# Side-chain preferences of a minibinder against an Stf0 sulphotransferase domain

An arginine on one target helix, with an aspartate and a glutamate nearby, distinguished the binding site on the Sulphotransferase Stf0 domain-containing protein. A 64-residue minibinder laid its second helix across this charged patch, while its first and third helices reached the surfaces on either side. All structures and binding outcomes here were predicted by computer, not measured.

Target sequence: MRPRQSYTIWFAQRTGSTLLYAALASTGLAGRPGEWLLTDQDQSSAGLPELQEIWRRGTTPNGVFGVKCSWDGPLFEQWFGVFRKASPLPQDASRPVVWDSAFPNGKHIFMTRRNKVRLAVSWWRAIVSGEWHRVHGQPPLQADLADRYDFAAIRHLLLEADLREAAVQEFFSQGDITPLTLVYEDFVANYEETVHRVLDFLDLGEAPVLQPHYDRIADEVAEAWVQRFRQESQSGWTKRIW

Starting binder sequence: MSKEEIRERVSEFFNKPDMDNLALDFIAYLESLTRDSDDPEIRELANKSAKAMYREYRRREDEK

Predicted starting complex, target first:
Amino acid sequence: MRPRQSYTIWFAQRTGSTLLYAALASTGLAGRPGEWLLTDQDQSSAGLPELQEIWRRGTTPNGVFGVKCSWDGPLFEQWFGVFRKASPLPQDASRPVVWDSAFPNGKHIFMTRRNKVRLAVSWWRAIVSGEWHRVHGQPPLQADLADRYDFAAIRHLLLEADLREAAVQEFFSQGDITPLTLVYEDFVANYEETVHRVLDFLDLGEAPVLQPHYDRIADEVAEAWVQRFRQESQSGWTKRIW
Amino acid sequence: MSKEEIRERVSEFFNKPDMDNLALDFIAYLESLTRDSDDPEIRELANKSAKAMYREYRRREDEK
């Protein structure tokens, strides 16, 4: 069933997307904004049935659909092809027009993070440690990560996050879209207020905001990596922007 | 990450069913390697690994 109202949460990793997902899902009113576009299948023969399954997974009984996405060029190129097949659109329809045809009456939320170096360090630490979130009351995973610092890996992830954000901003610009922008540092400092602002933006009624199920993971090793990365990035700084 | 480390992390995911919290951020990293690594063997491994991990992640989520 085609949803009555849709929204997309556009995120880079480590910007709080799991926290926002959990809060919105707990209301029962804001769709189920999961990563429904992730797939292990070639989409070359896909069409309306695959879009209908995405709708089924992301729509709550009130007809509100949610999805959260981190932009990956090849994956999204395939999905735009699927969505073109699912609707009668001109061959030259822009990506925002194609997206709107698949997810009607859509609103857009853009999640970002002010401290980009900390984002990249957090992402790399999560990859090497395997502890990306911790349920309240559980002891932290005890791991010695001191030797897992990797400048090239962190730099790669920093660039990846920036490029994913740039791709999303171009998508917004092409469609003349003004998203609701959530900045990670402000979100975690004002959790309940931010969730209420999102609900208001989506034209949903007030709902109790449950406390988050997850602890934020940060430790002294991660901060030391941030400082080290900045020093190493700036070593010999005569021709580098960053 | 080296090919050997990628294989090791993927194996850990399949062998430890309570590691679901690893999958999505690691899949995103593997997607980036599929595009951006200069090593064709890493690109191929990353692509296959991401698809295998996503399939298992979905299977586990559907059981919940």

Each design was made from, and compared with, the best binder so far, called the template. All changes were in the binder.

## 1. p.Ser32Tyr

Tyrosine replaced Ser32 in helix 2, which hydrogen-bonded to target His156 and lay against target Glu160. The change was predicted to impair binding severely. No reliable binding mode emerged, probably because the ring could not fit the space serine had occupied.

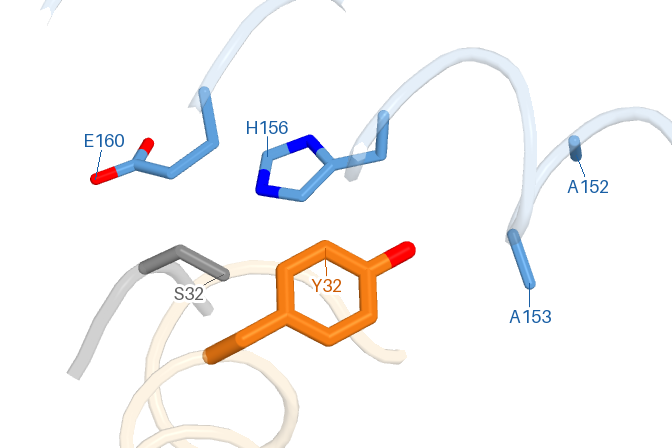
The p.Ser32Tyr change, with the old side chain in gray, the new one in orange, and target residues including His156 and Glu160 in blue. Throughout, dashed lines are the polar contacts of just the one model drawn; the text follows the consensus of the predictions, so the two can differ.

## 2. p.Leu22Ser/p.Glu31Gln

In helix 2, binder Leu22 rested on target Trp132, while binder Glu31 formed a salt bridge with target Arg164 but sat close to the acidic target Asp72. A large predicted gain made this design the template. Binder Gln31 hydrogen-bonded to target Arg164 and still touched Asp72, whereas binder Ser22 only grazed target Ala126. The neutral amide plausibly removed repulsion while preserving a polar bond, although neither change was tested alone.

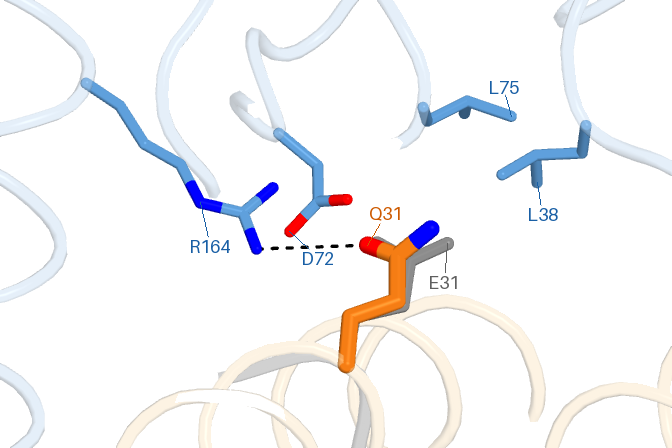
The p.Glu31Gln change beside target Asp72 and Arg164.

## 3. p.Tyr29Leu/p.Ser32Thr

Binder Tyr29 nestled among target Trp124, Ile127, His156 and Leu157, one turn from the bond between binder Ser32 and that histidine. Binding was predicted to weaken sharply, and the binder could not be placed with confidence. Leucine may have underfilled the aromatic ring's site, while threonine added bulk nearby.

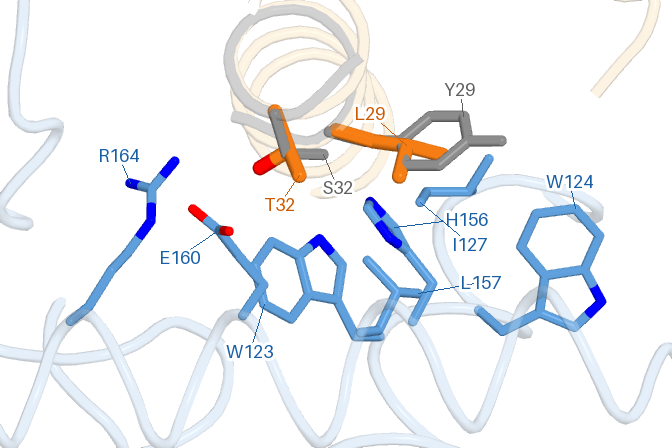
The p.Tyr29Leu/p.Ser32Thr design laid onto the template's pose, with target Trp124, Ile127, His156 and Leu157.

## 4. p.Asn21Ala/p.Leu24Ile

Early in helix 2, Asn21 had no steady partner and Leu24 just reached target Glu35 and Leu38. The result was a large predicted loss. Binder Ile24 packed against target Glu35 and binder Tyr29 left target His156, but these modest shifts did not explain so great an effect.

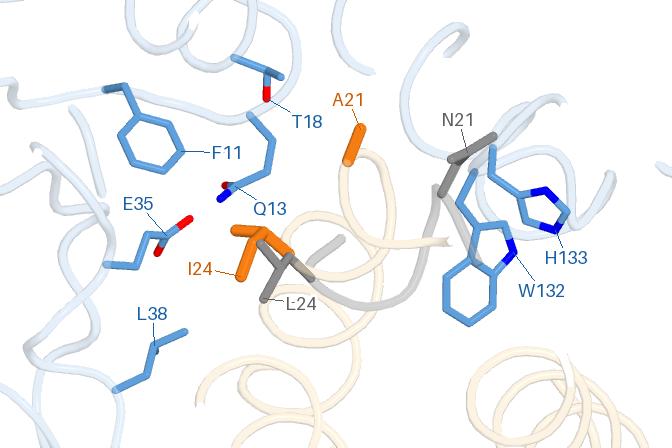
The p.Asn21Ala/p.Leu24Ile changes near target Thr18, Glu35, Leu38 and Trp132.

## 5. p.Gln31Asp/p.Arg58Lys

Binder Gln31 contacted target Asp72 and Arg164, and Arg58 in helix 3 leaned on target Trp36, near target Arg57. The pair was predicted to impair binding greatly. Both new side chains lost their predecessors' favorable contacts and faced like charges: binder Asp31 by target Asp72, and binder Lys58 by target Arg57. Either could have contributed.

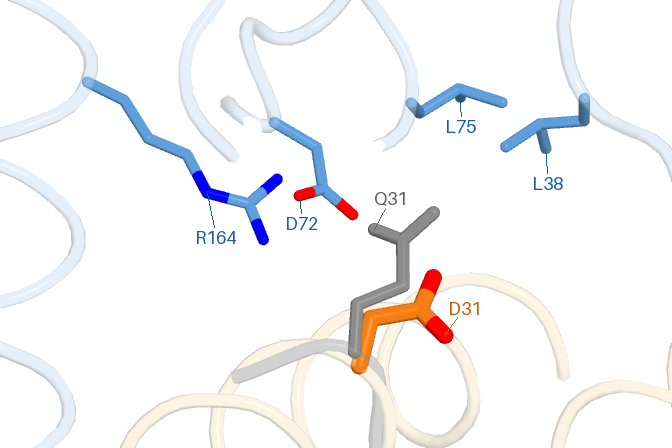
The p.Gln31Asp change with target Asp72 and Arg164.

## 6. p.Arg35Glu/p.Lys51Gln

Arg35, late in helix 2, formed salt bridges with target Asp72 and Glu160, while Lys51 in helix 3 touched target Asp40. A heavy predicted loss followed, with no dependable model of the complex. Placing a carboxylate between two acids was the likelier cause, though it was not isolated.

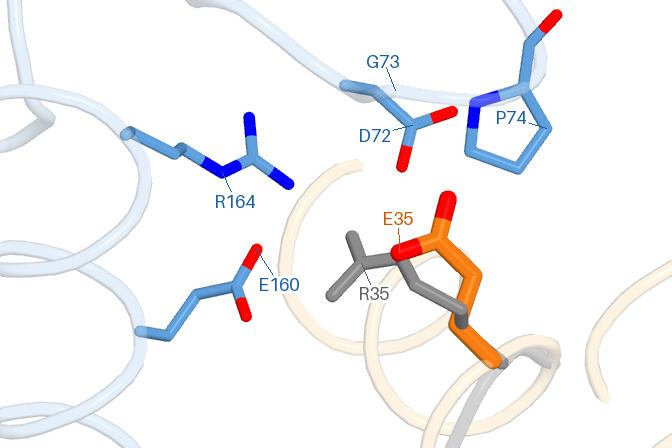
The p.Arg35Glu change laid onto the template's pose, near target Asp72, Glu160 and Arg164.

## 7. p.Asp25Met/p.Arg35Lys

Asp25 in helix 2 paired with target Arg14 and contacted target Trp123, while binder Arg35 bridged the two target acids. Replacing both was predicted to weaken binding drastically, and the binder's position became uncertain. Methionine could not supply a salt bridge, and lysine may have spanned two acids less readily than arginine's broad guanidinium group.

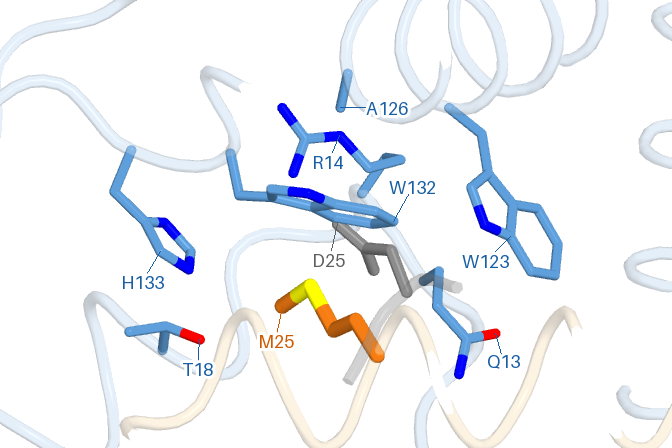
The p.Asp25Met change beside target Arg14 and Trp123.

## 8. p.Gln31Tyr/p.Arg35Val

Binder Gln31 and Arg35, one turn apart, together engaged target Asp72, Glu160 and Arg164. Predicted binding fell steeply, and no convincing arrangement was found. A bulky ring and a short hydrophobic branch probably matched this charged patch poorly.

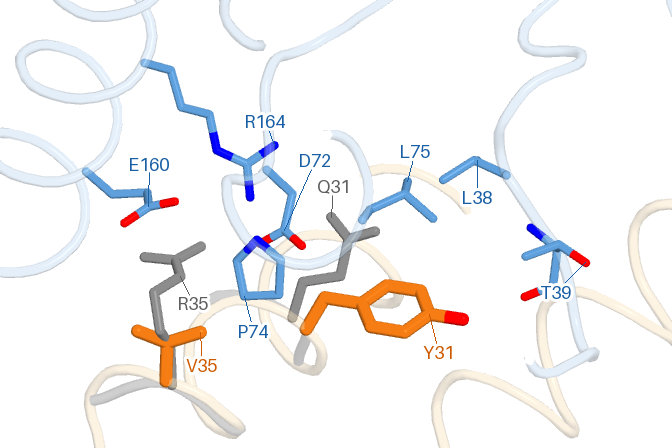
The p.Gln31Tyr/p.Arg35Val design laid onto the template's pose, with target Asp72, Glu160 and Arg164.

## 9. p.Ser32Gln/p.Arg58Tyr

This design altered binder Ser32, bonded to target His156, and binder Arg58, which lay on target Trp36. It was predicted to impair binding. The binder adopted a different pose, in which its Gln32 had no stable partner and its Tyr58 met target Leu19, Pro212 and Tyr214. Crowding at position 32 may have disfavored the original arrangement.

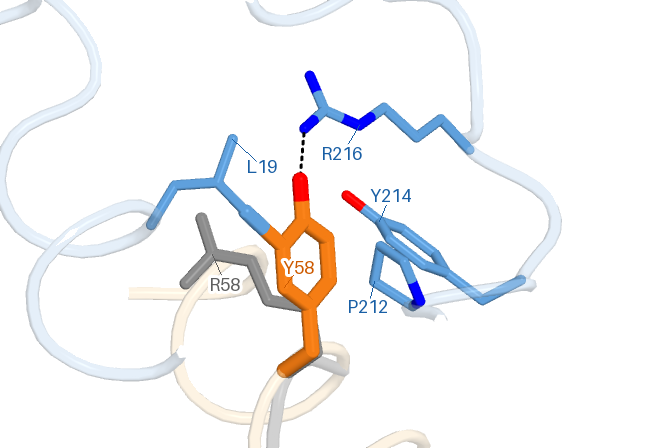
The p.Arg58Tyr change near target Leu19, Pro212 and Tyr214, with the old binder laid onto the new pose.

## 10. p.Gln31Leu

Leucine replaced binder Gln31, whose amide bonded to target Arg164 beside target Asp72. This single change brought a large predicted loss and left no trustworthy pose. Because the two side chains are similar in size, the position appeared to need polarity.

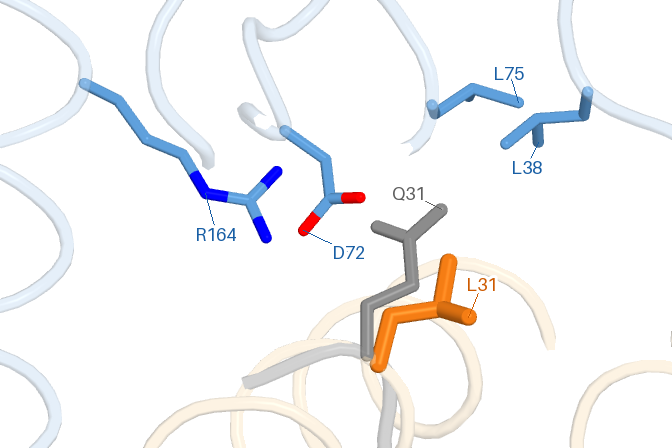
The p.Gln31Leu change laid onto the template's pose, beside target Asp72 and Arg164.

## 11. p.Ser32Thr

Threonine added a methyl group at binder Ser32, next to target His156 and Glu160. Binding was predicted to weaken. The hydrogen bond to the histidine survived, but binder Ala28 lost its backbone bond to target Arg164, and binder Tyr29 slipped off target His156. Even this little extra bulk seemed to disturb neighboring contacts.

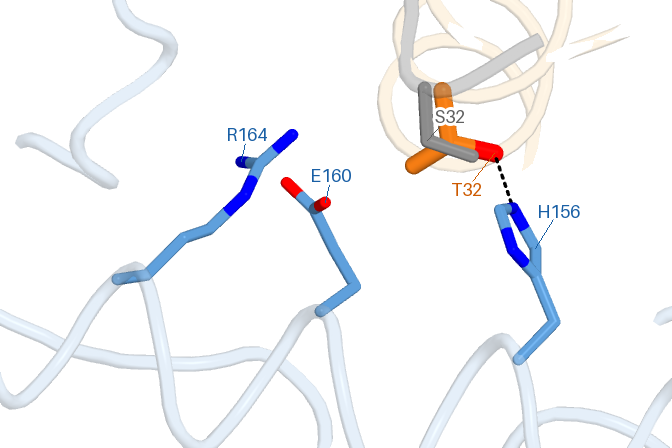
The p.Ser32Thr change with target His156, Glu160 and Arg164.

## 12. p.Ser22Thr

The same substitution was made at binder Ser22, which brushed target Ala126. Predicted binding was essentially unchanged, and the template was retained. Threonine made the same glancing contact, suggesting room for a methyl group here.

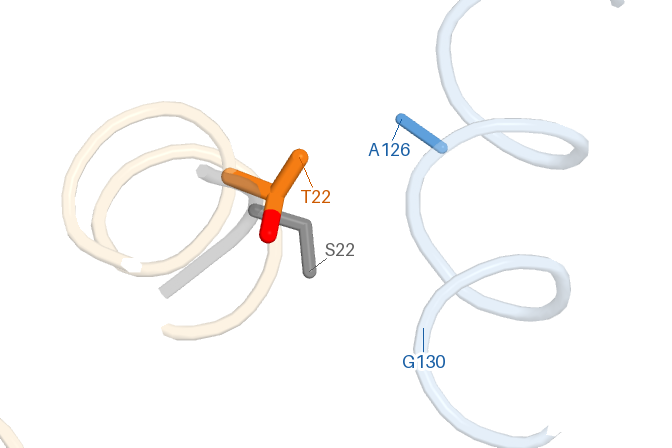
The p.Ser22Thr change near target Ala126 and Gly130.

## 13. p.Ala28Arg

Ala28, midway along helix 2, touched target Gln13 and made a backbone hydrogen bond with target Arg164. Arginine was predicted to impair binding severely. It gained a salt bridge to target Glu35 but approached target Arg164, and binder Gln31 lost both its partners. The added bulk and charge apparently cost more than the new pairing returned.

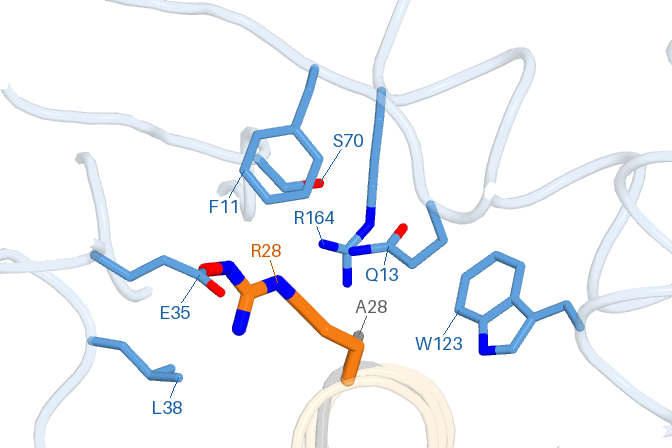
The p.Ala28Arg change among target Gln13, Glu35, Ser70 and Arg164.

## 14. p.Tyr54Met

Tyr54 in helix 3 covered target Leu38 and Thr39 and hydrogen-bonded to the leucine's backbone. Methionine was predicted to strengthen binding and was carried forward. It kept the packing without the hydrogen bond, while binder Ile27 reached target Leu38 and binder Asp62 paired with target Arg57. The slimmer, flexible chain may have let both helices settle against the target.

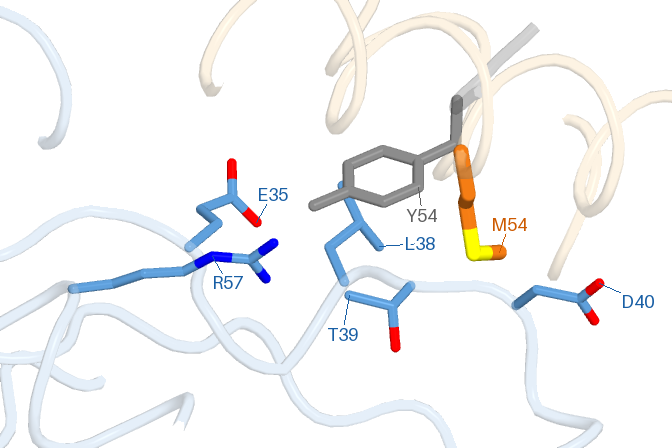
The p.Tyr54Met change beside target Leu38 and Thr39.

## 15. p.Arg9Lys/p.Asn21Gln

Arg9 in helix 1 bonded to the backbone of target Ile127 and Val128 but lay near target Arg148, while binder Asn21 lacked a lasting contact. A predicted gain established a new template. Binder Lys9 kept the backbone bonds without the close like charge, and binder Gln21 hydrogen-bonded to target Thr18 and met target Trp132. Binder Lys16 and Ser22 also bonded to the backbone of target Gly130. Reduced repulsion, glutamine's longer reach, or both could have been responsible.

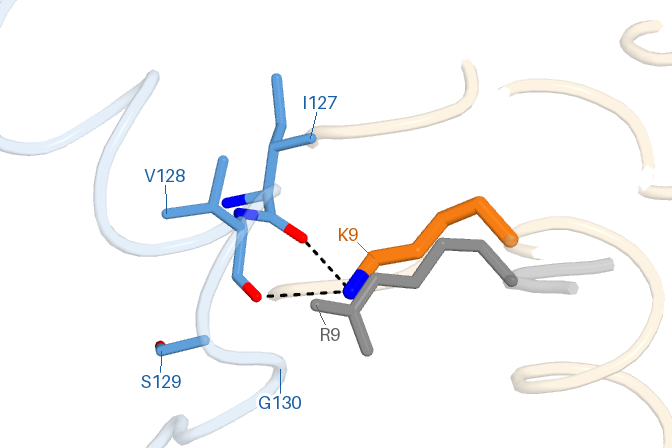
The p.Arg9Lys change with target Ile127 and Val128.

## 16. p.Arg35Tyr/p.Asp62Gln

Both original residues made salt bridges: binder Arg35 with target Asp72 and Glu160, and Asp62 in helix 3 with target Arg57. The predicted loss was large. Binder Tyr35 retained only the packing against target Pro74, and binder Gln62 found no steady partner. Removing charge pairs from two helices probably accounted for the decline.

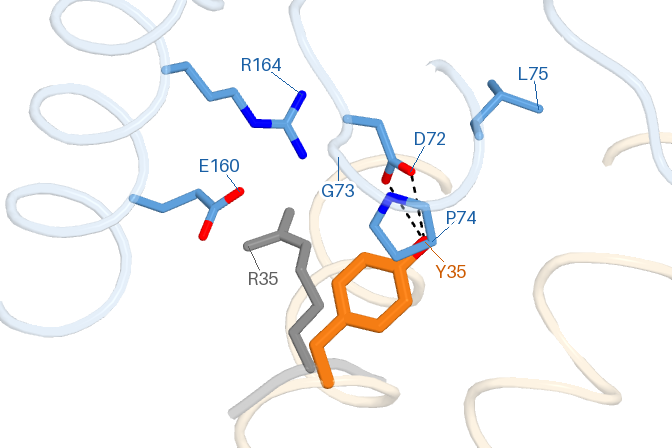
The p.Arg35Tyr change near target Asp72, Pro74 and Glu160.

## 17. p.Met54Leu/p.Arg58Gln

Binder Met54 rested on target Leu38 and Thr39, while binder Arg58 touched target Trp36 and Arg57 and bonded to the backbone of target Glu35. Together the changes were predicted to weaken binding greatly. Leucine kept the local packing, but glutamine traded the arginine's contacts for a backbone bond to target Leu38, and the distant bonds to target Gly130 disappeared. The shorter side chains may have shifted the whole binder.

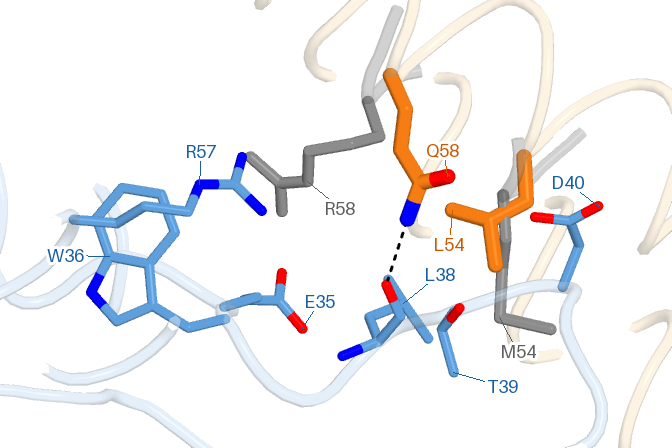
The p.Met54Leu/p.Arg58Gln changes with target Glu35, Trp36, Leu38 and Arg57.

## 18. p.Leu33Phe/p.Lys51Arg

Leu33 in helix 2 skimmed target His156, and binder Lys51 lay against target Asp40. This design was predicted to impair binding. Phenylalanine packed against the histidine and arginine formed a salt bridge with the aspartate, so the contacts left the loss unexplained.

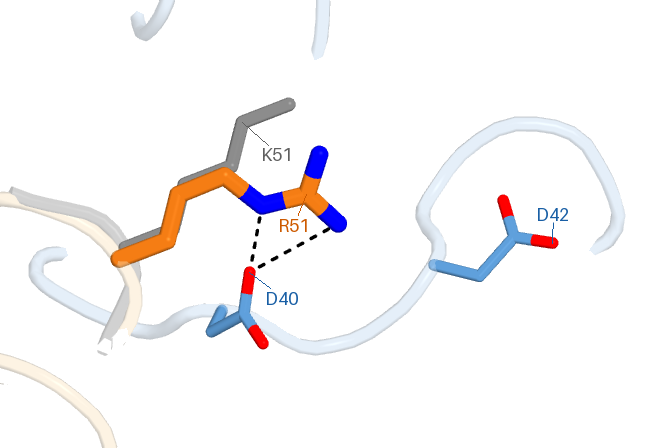
The p.Lys51Arg change beside target Asp40 and Asp42.

## The best design and the target's preferences

Design 15 ranked highest, carrying p.Arg9Lys/p.Asn21Gln/p.Leu22Ser/p.Glu31Gln/p.Tyr54Met. Its interface was modelled confidently, and it was predicted to bind far better than the starting design.

Final binder sequence: MSKEEIREKVSEFFNKPDMDQSALDFIAYLQSLTRDSDDPEIRELANKSAKAMMREYRRREDEK

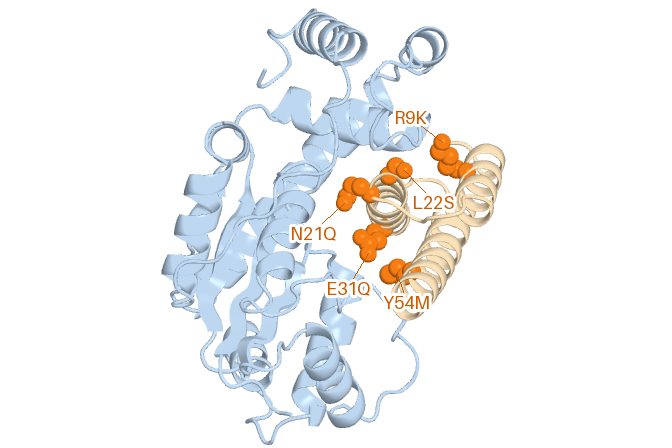
The final complex, with the target in pale blue, the binder in pale orange, and side chains differing from the start as orange spheres.

The predictions favored a second helix closely matched to the charged patch. Binder position 31 did best as a neutral amide beside target Asp72 and Arg164, and positions 28 and 32 as small residues, alanine and serine. Binder Arg35 between the target acids, Asp25 opposite target Arg14, and Tyr29 in its largely hydrophobic site also appeared worth keeping, although each was changed only in combination.

On the flanks, the predictions preferred methionine to tyrosine at binder position 54. Paired changes supported Arg58 on helix 3, Lys9 on helix 1, and Gln21 with a small hydroxyl residue at position 22. The models disfavored extra bulk at binder positions 28 and 32, acidic or hydrophobic side chains at 31, and removal of the central salt bridges. An added contact alone was no assurance of stronger predicted binding.